A minibinder against a type 1 fimbrial protein

Our starting design was an 82-residue minibinder that lay along an exposed strand of a type 1 fimbrial protein from Morganellaceae, pairing with it backbone to backbone and resting a helix on the surface alongside. All structures and binding effects here were computed, not measured, and may be mistaken.

The target sequence: MKDFTIKLIDCPVDTTVAVRFGGTRDASDRDILAIDQVSGGATNVGIALFEKDAVSQIKLYDDSQDVQITGTEINLDYVARYKATDAATPGPANGSAVYSIQYK

The starting binder: SSESLEFLKRLLEILKEKAKAGEKIILQERRISDEDDVDKRRYKVTIRVGNEVYEFEIDSDELERLYSELAPYGNVIAIQFN

A model of the two together, with the target as the first chain:
């Protein structure tokens, strides 16, 4: 489990935002990220993304929960977890996502 | 559909030229289907660049490609998990 933060600067005040995460989908669970495919890497595991509570999953290409911006800067906090999609094997399990900010 | 794929290709060419000219690309999209099957999901996309707005519908594969193609131009940001 890994906490991570997206910091927005120069934000329009009184704006509602959400984050949309994207990337390569896991072959088995299409709503989570695939890990990098490397020699000796872990198998049957992907990276699931969550709200700060570490329980509310954010599916790839779906909006995170809305956040009201009240200043010119804000931190958006999220959680990444490894998720086994079958009987996982050990090894390197690095991965990456991309994101866009959805202004509402 | 083959029409939407061809449209997306032409749009991406236009967007890349505008990005090289220094225009900012603002990507927004929302899912417009309740399908659990990723392959059946549809998204409505709005792209703002300069004074132009493009709106269209795409599927999951096309959306993944759109993000991949736009990431070098700063509208879509990469995060690494180690």
């Amino acid at each position: 489990m890994k906490d991570f933060t997206i910091k927005l600067i120069d934000c329009p005040v009184d704006t509602t935002v959400a984050v949309r995460f994207g990337g390569t989908r896991d072959a088995s669970d299409r709503d989570i990220l695939a890990i990098d495919q490397v020699s000796g890497g872990a198998t049957n595991v992907g990276i699931a993304l969550f709200e700060k509570d570490a329980v509310s999953q954010i599916k790839l290409y779906d909006d995170s929960q809305d956040v009201q911006i009240t200043g010119t800067e804000i931190n958006l906090d999220y959680v990444a977890r490894y998720k086994a999609t079958d009987a996982a094997t050990p090894g390197p399990a690095n991965g990456s996502a991309v994101y866009s900010i959805q202004y509402k | 559909s083959s029409e939407s794929l061809e449209f997306l290709k032409r749009l991406l060419e236009i967007l890349k030229e505008k990005a090289k000219a220094g225009e900012k690309i603002i990507l927004q999209e929302r899912r417009i289907s309740d399908e659990d099957d990723v392959d059946k999901r549809r998204y409505k996309v709005t792209i703002r660049v300069g004074n132009e707005v493009y709106e269209f519908e795409i599927d999951s594969d096309e959306l993944e490609r759109l993000y991949s193609e736009l990431a070098p131009y700063g509208n879509v940001i990469a995060i690494q998990f180690n």

The pairing ran through binder residues 77 to 81, in and just before the fourth strand. The binder's first strand met target Arg20 and Gln102, its second helix covered target Tyr61, and a loop approached target Arg25 and Arg30. Every replacement was made in the best binder so far, which I'll call the template.

The first design combined L27V and E64W. Binder Leu27, in the first strand, had grazed target Ser100 to Gln102, while Glu64, in the binder's second helix, had brushed target Arg25 and its neighbours. The pair came out behind in the prediction. No reliable pose emerged, and neither replacement could be singled out.

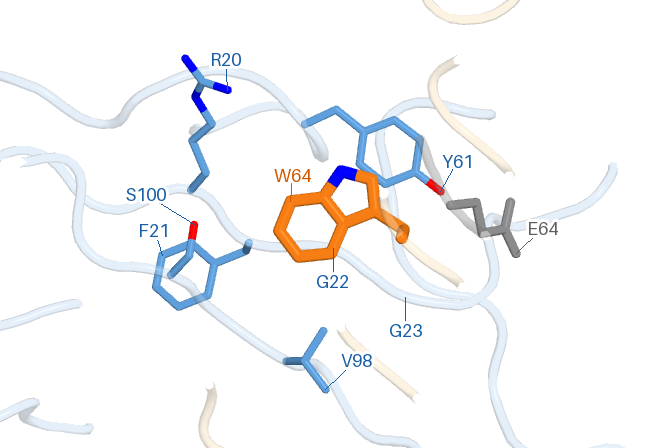
E64W, with the old side chain gray, the new one orange, and target residues including Arg20, Tyr61 and Val98 blue. In every panel, a dashed line is a polar contact in that particular model; a bond that most other predictions lack is treated as absent in the text.

Next came E29R with Q80K. In the binder's first strand, Glu29 had formed a salt bridge with target Arg20; in its fourth, Gln80 had skimmed target Lys2, Gly95 and Ser96. Computed binding went down, and the binder's placement became uncertain. An arginine facing target Arg20 would plausibly be repelled, although the lysine may also have contributed.

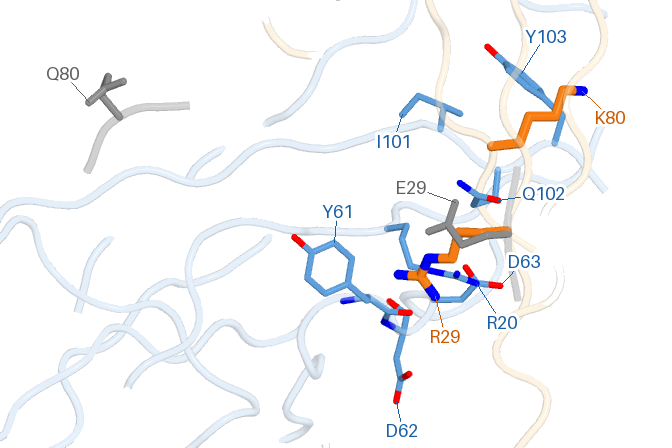
E29R and Q80K laid onto the earlier pose, with target Arg20, Asp62 and Gln102.

Still on the starting template, Q28F was paired with I77N. Binder Gln28, in the first strand, had hydrogen-bonded to the backbone of target Tyr103, and binder Ile77, in a loop, had leaned on target Tyr99 and paired with its backbone. This design came out far ahead in the prediction and became the template. The new Phe28 made only glancing contact, but Asn77 kept the isoleucine's interactions and added a hydrogen bond to the target Tyr99 backbone. Binder Glu29 also gained contact with target Ser100. The amide may have secured the strand pairing, though this design alone could not apportion the credit.

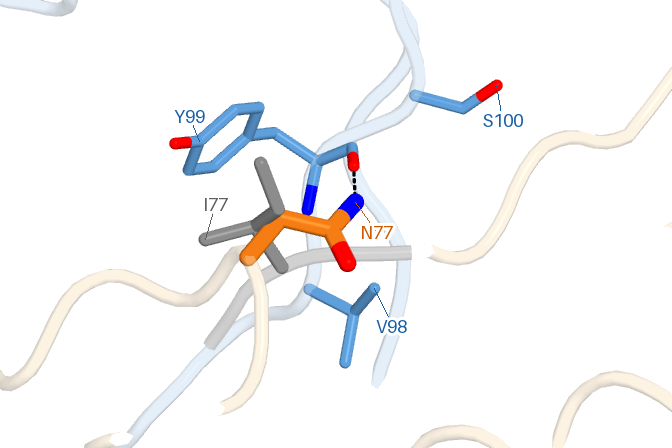
I77N beside target Val98, Tyr99 and Ser100.

Q80K was then tried alone, at the glutamine bordering target Lys2, Gly95 and Ser96. It was predicted to be deleterious and was dropped. The lysine still grazed the latter two but no longer reached target Lys2. Like charges may have been unwelcome, but such faint contacts explained little.

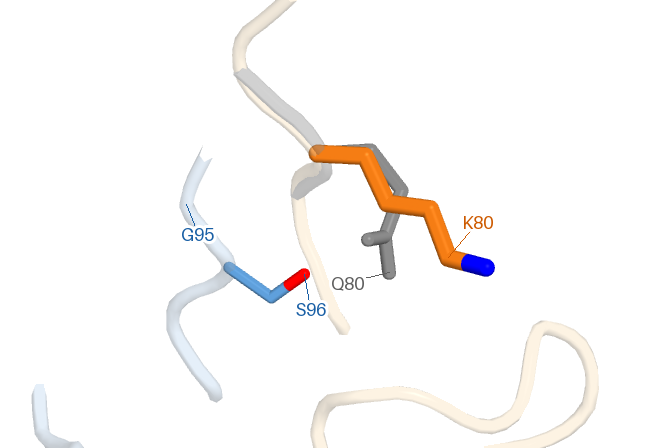
Q80K next to target Gly95 and Ser96.

In the second helix, Y67R replaced a ring that had rested on target Gly22, Tyr61 and Val98. The result was inferior to the template by the score. The binder shifted, with the arginine hydrogen-bonding to target Tyr99 and the backbone of target Lys7, and binder Glu29 lost its salt bridge. A flexible, charged side chain probably suited the original patch less than a flat ring did.

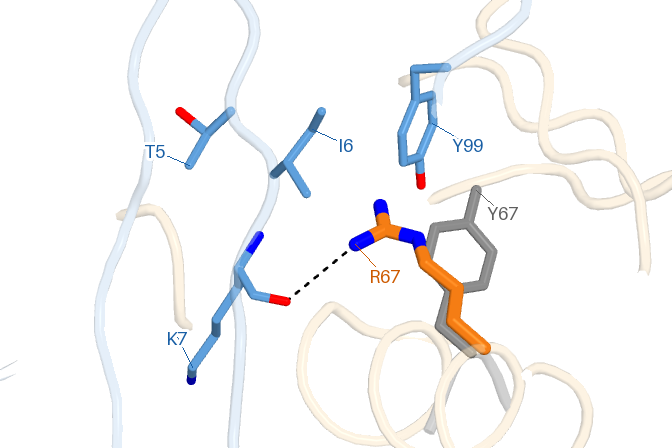
Y67R with target Lys7 and Tyr99, the old binder laid onto the new pose.

F81K changed the fourth strand. Binder Phe81 had sat among target Phe4, Leu33, Ile47, Leu49 and Ala80, its backbone bonded to target Gly95. Computed binding went down sharply. The pose moved, and the lysine found no lasting partner, presumably because burying a charge in so hydrophobic a pocket is costly.

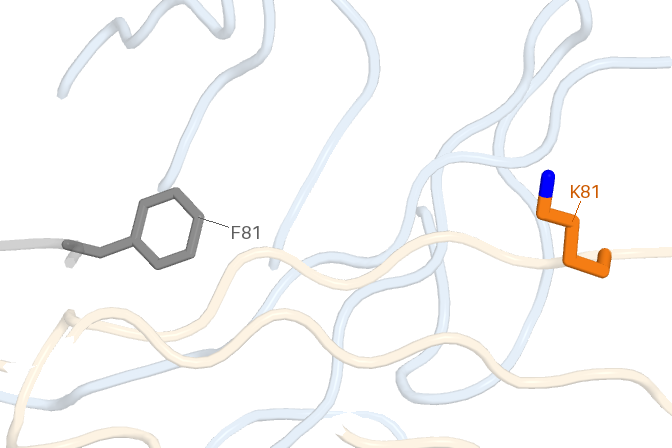
F81K, the old binder laid onto the new pose, with no target residue near enough to draw.

N77I restored the original isoleucine while keeping binder Phe28, replacing the asparagine that had bonded to the backbone of target Tyr99. This was predicted to destabilize the complex greatly, and no dependable pose remained. Here position 77 was isolated: the asparagine mattered in this template, probably through the hydrogen bond that an isoleucine side chain cannot make.

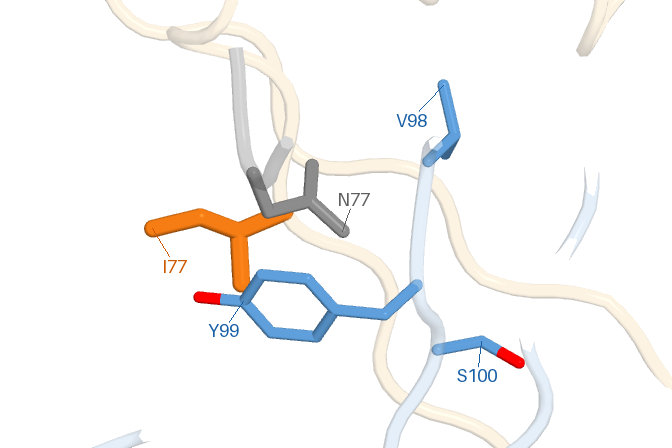
N77I alongside target Val98, Tyr99 and Ser100.

E64A returned to the second helix. In this template, binder Glu64 lay against target Thr24 and Arg25, making a salt bridge to that arginine and a hydrogen bond to its backbone. The alanine design came out far behind in the prediction and could not be placed with confidence. Losing the charge pair seemed the likeliest cause.

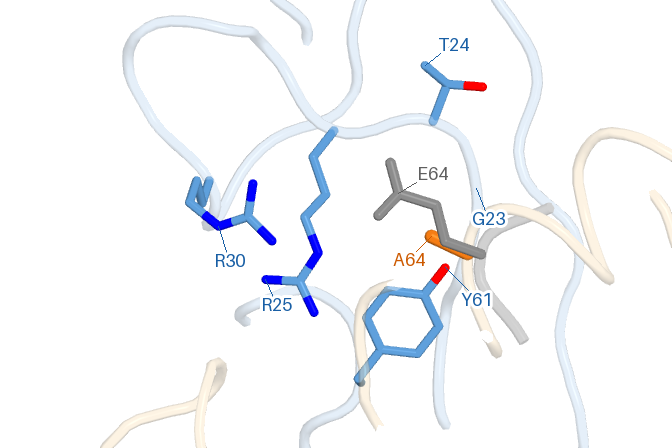
E64A near target Thr24, Arg25, Arg30 and Tyr61.

With I79A, the change fell on a fourth-strand side chain that had touched target Phe4 and Tyr99. Computed binding went down, so the isoleucine stayed. Alanine kept the backbone bond to target Ala97 and contact with target Phe4, but no longer reached the tyrosine. Strand pairing apparently worked better with some hydrophobic bulk behind it.

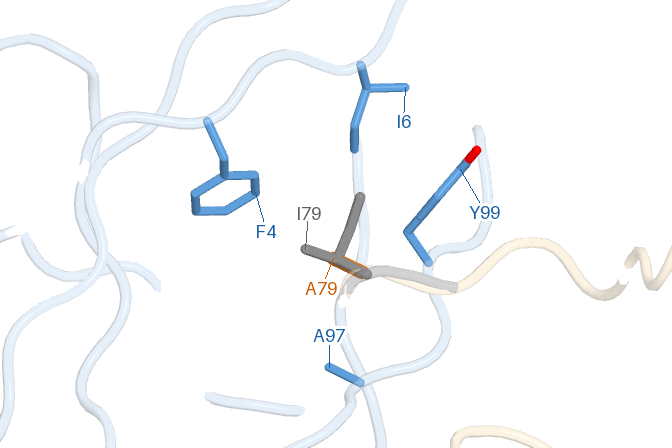
I79A among target Phe4, Ile6, Ala97 and Tyr99.

K20E reversed a charge in the first helix, where binder Lys20 had made no persistent contact with the target. The design was far superior by the score, and the replacement joined Q28F and I77N in the template. The glutamate made no persistent contact either, so the interface offered no explanation. An effect on the binder's own fold or overall charge was possible.

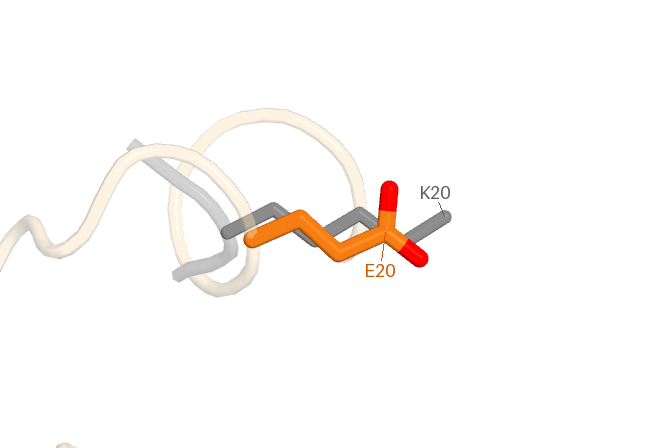
K20E, with no target residue close enough to draw.

On this new template came Q80K again, the glutamine still lightly touching target Lys2, Gly95 and Ser96. It was predicted to be strongly deleterious and was set aside. The lysine brushed the same residues, leaving the size of the effect unexplained, although repulsion from target Lys2 would fit each appearance of this replacement.

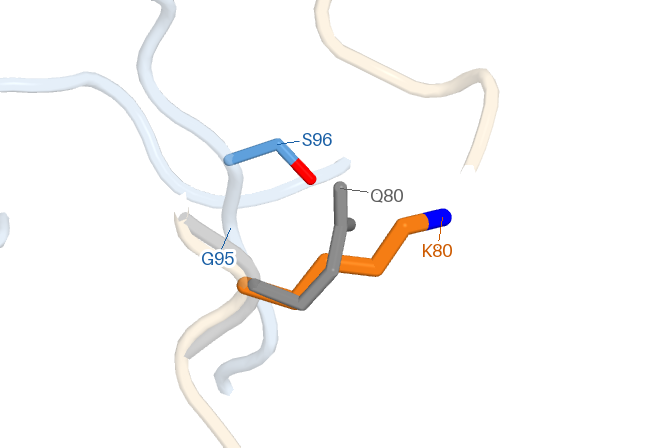
Q80K beside target Gly95 and Ser96.

R31M removed a positive charge from the first strand, where binder Arg31 had only just reached target Arg20. The design came out behind in the prediction. Methionine made similarly faint contact, and binder Tyr67 gained contact with target Gly23. You might have expected relief from separating like charges, and the contacts did not say why the arginine was preferred.

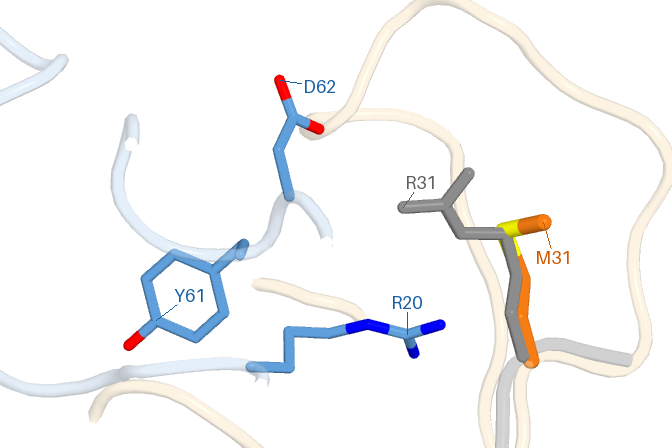
R31M with target Arg20, Tyr61 and Asp62.

Another design introduced N77D and F81E together. Binder Asn77 had bonded to target Tyr99, and binder Phe81 had occupied the pocket around target Ile47 and Leu49. The pair was predicted to destabilize the complex severely. The binder shifted, and neither acid held on to the target. Aspartate lacks the amide's hydrogen-bond donor and glutamate is poorly suited to burial, so either or both could have been responsible.

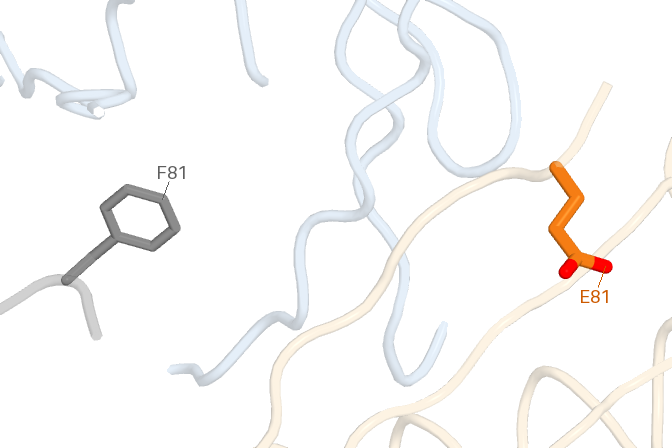
F81E, the old binder laid onto the new pose, with no target residue within drawing distance.

S60Q lengthened a second-helix residue that had had no regular contact with the target. Computed binding went up, and the replacement entered the template. The glutamine settled against target Tyr61, as did binder Glu64, which gave up its contacts with target Thr24 and the target Arg25 backbone. Binder Asp39 gained a salt bridge to that arginine. Fuller coverage of the tyrosine ring probably helped, perhaps along with the new charge pair.

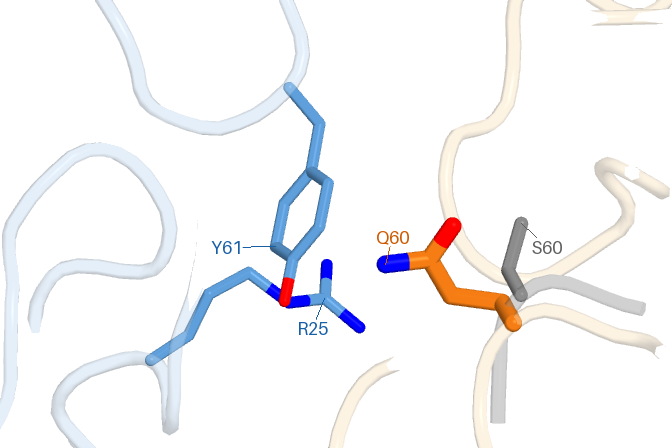
S60Q near target Arg25 and Tyr61.

F81N put a small, neutral amide where the phenylalanine had met target Phe4, Leu33, Ile47 and Leu49. It was far inferior by the score, and no convincing pose was found. Since asparagine is uncharged, the common problem at this position seemed to be the loss of a large hydrophobic group.

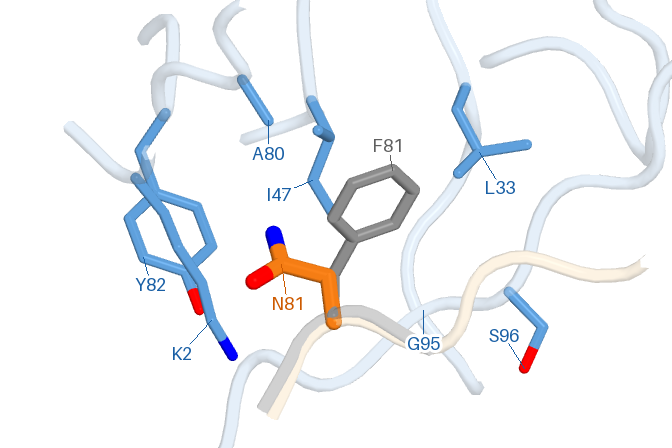
F81N with target Leu33, Ile47, Ala80 and Gly95.

F28Y and A71F came together. Binder Phe28 had grazed target Ser100, while binder Ala71, in the second helix, had fitted against target Ser96 and Ala97. The design came out well behind in the prediction, a large setback. The new tyrosine remained peripheral, the new phenylalanine touched only target Ser96, and binder Asn77 lost its extra hydrogen bond. Bulk at position 71 may have disturbed the fit, but the replacements were not tested separately.

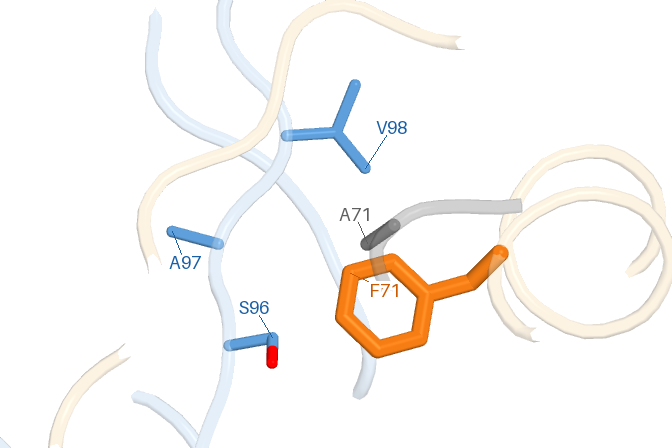
A71F against target Ser96, Ala97 and Val98.

Y67G removed the side chain that had covered target Gly22, Gly23, Tyr61 and Val98. Computed binding went down steeply. Glycine scarcely reached that patch, binder Val38 and Gln60 lost contact with target Tyr61, and binder Asp39 lost its bridge to target Arg25. As with arginine here, the missing ring probably mattered, and glycine may also have loosened the helix.

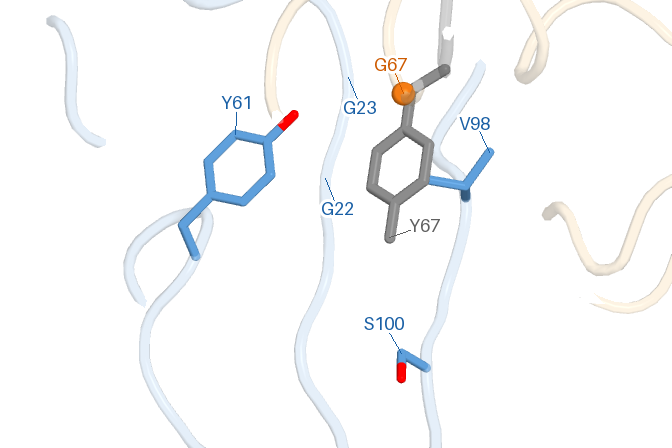
Y67G opposite target Gly22, Gly23, Tyr61 and Val98.

E29V replaced the first-strand glutamate that had bridged to target Arg20 and made backbone hydrogen bonds with target Ser100 and Gln102. It was predicted to be highly deleterious, leaving no trustworthy pose. Valine, like the arginine tried earlier, could not supply a negative charge, which suggested that the salt bridge helped position this strand.

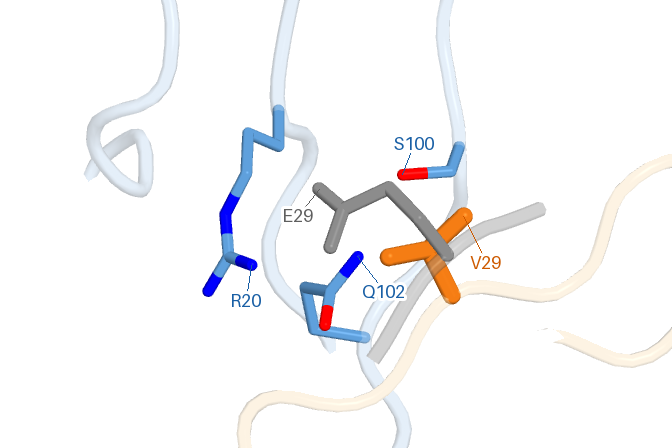
E29V near target Arg20, Ser100 and Gln102.

The best design overall therefore carried K20E, Q28F, S60Q and I77N. It came out far ahead of the start in the prediction, with a confidently modelled interface.

Its sequence: SSESLEFLKRLLEILKEKAEAGEKIILFERRISDEDDVDKRRYKVTIRVGNEVYEFEIDQDELERLYSELAPYGNVNAIQFN

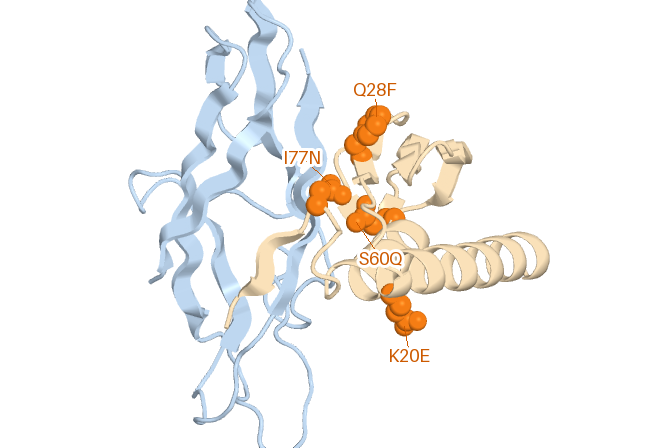
The whole final complex, with the target pale blue, the binder pale orange, and the side chains from K20E, Q28F, S60Q and I77N as orange spheres.

So what did this target want? The predictions favored a binder strand paired with target Gly95, Ala97 and Tyr99, carrying a large hydrophobic ring at position 81, a substantial aliphatic side chain at 79, and a hydrogen-bonding asparagine at 77. On the binder's second helix they favored an aromatic residue at 67 and glutamine at 60, both against target Tyr61, and possibly a small residue at 71. Acids at binder positions 29 and 64 answered target Arg20 and Arg25. Glutamate at binder position 20 and arginine at 31 were also preferred, for reasons the contacts did not reveal. What the predictions argued against was a polar or charged group in the hydrophobic pocket, lysine at binder position 80, trimming the side chains at 67 or 79, and giving up either of those acids facing the target's arginines.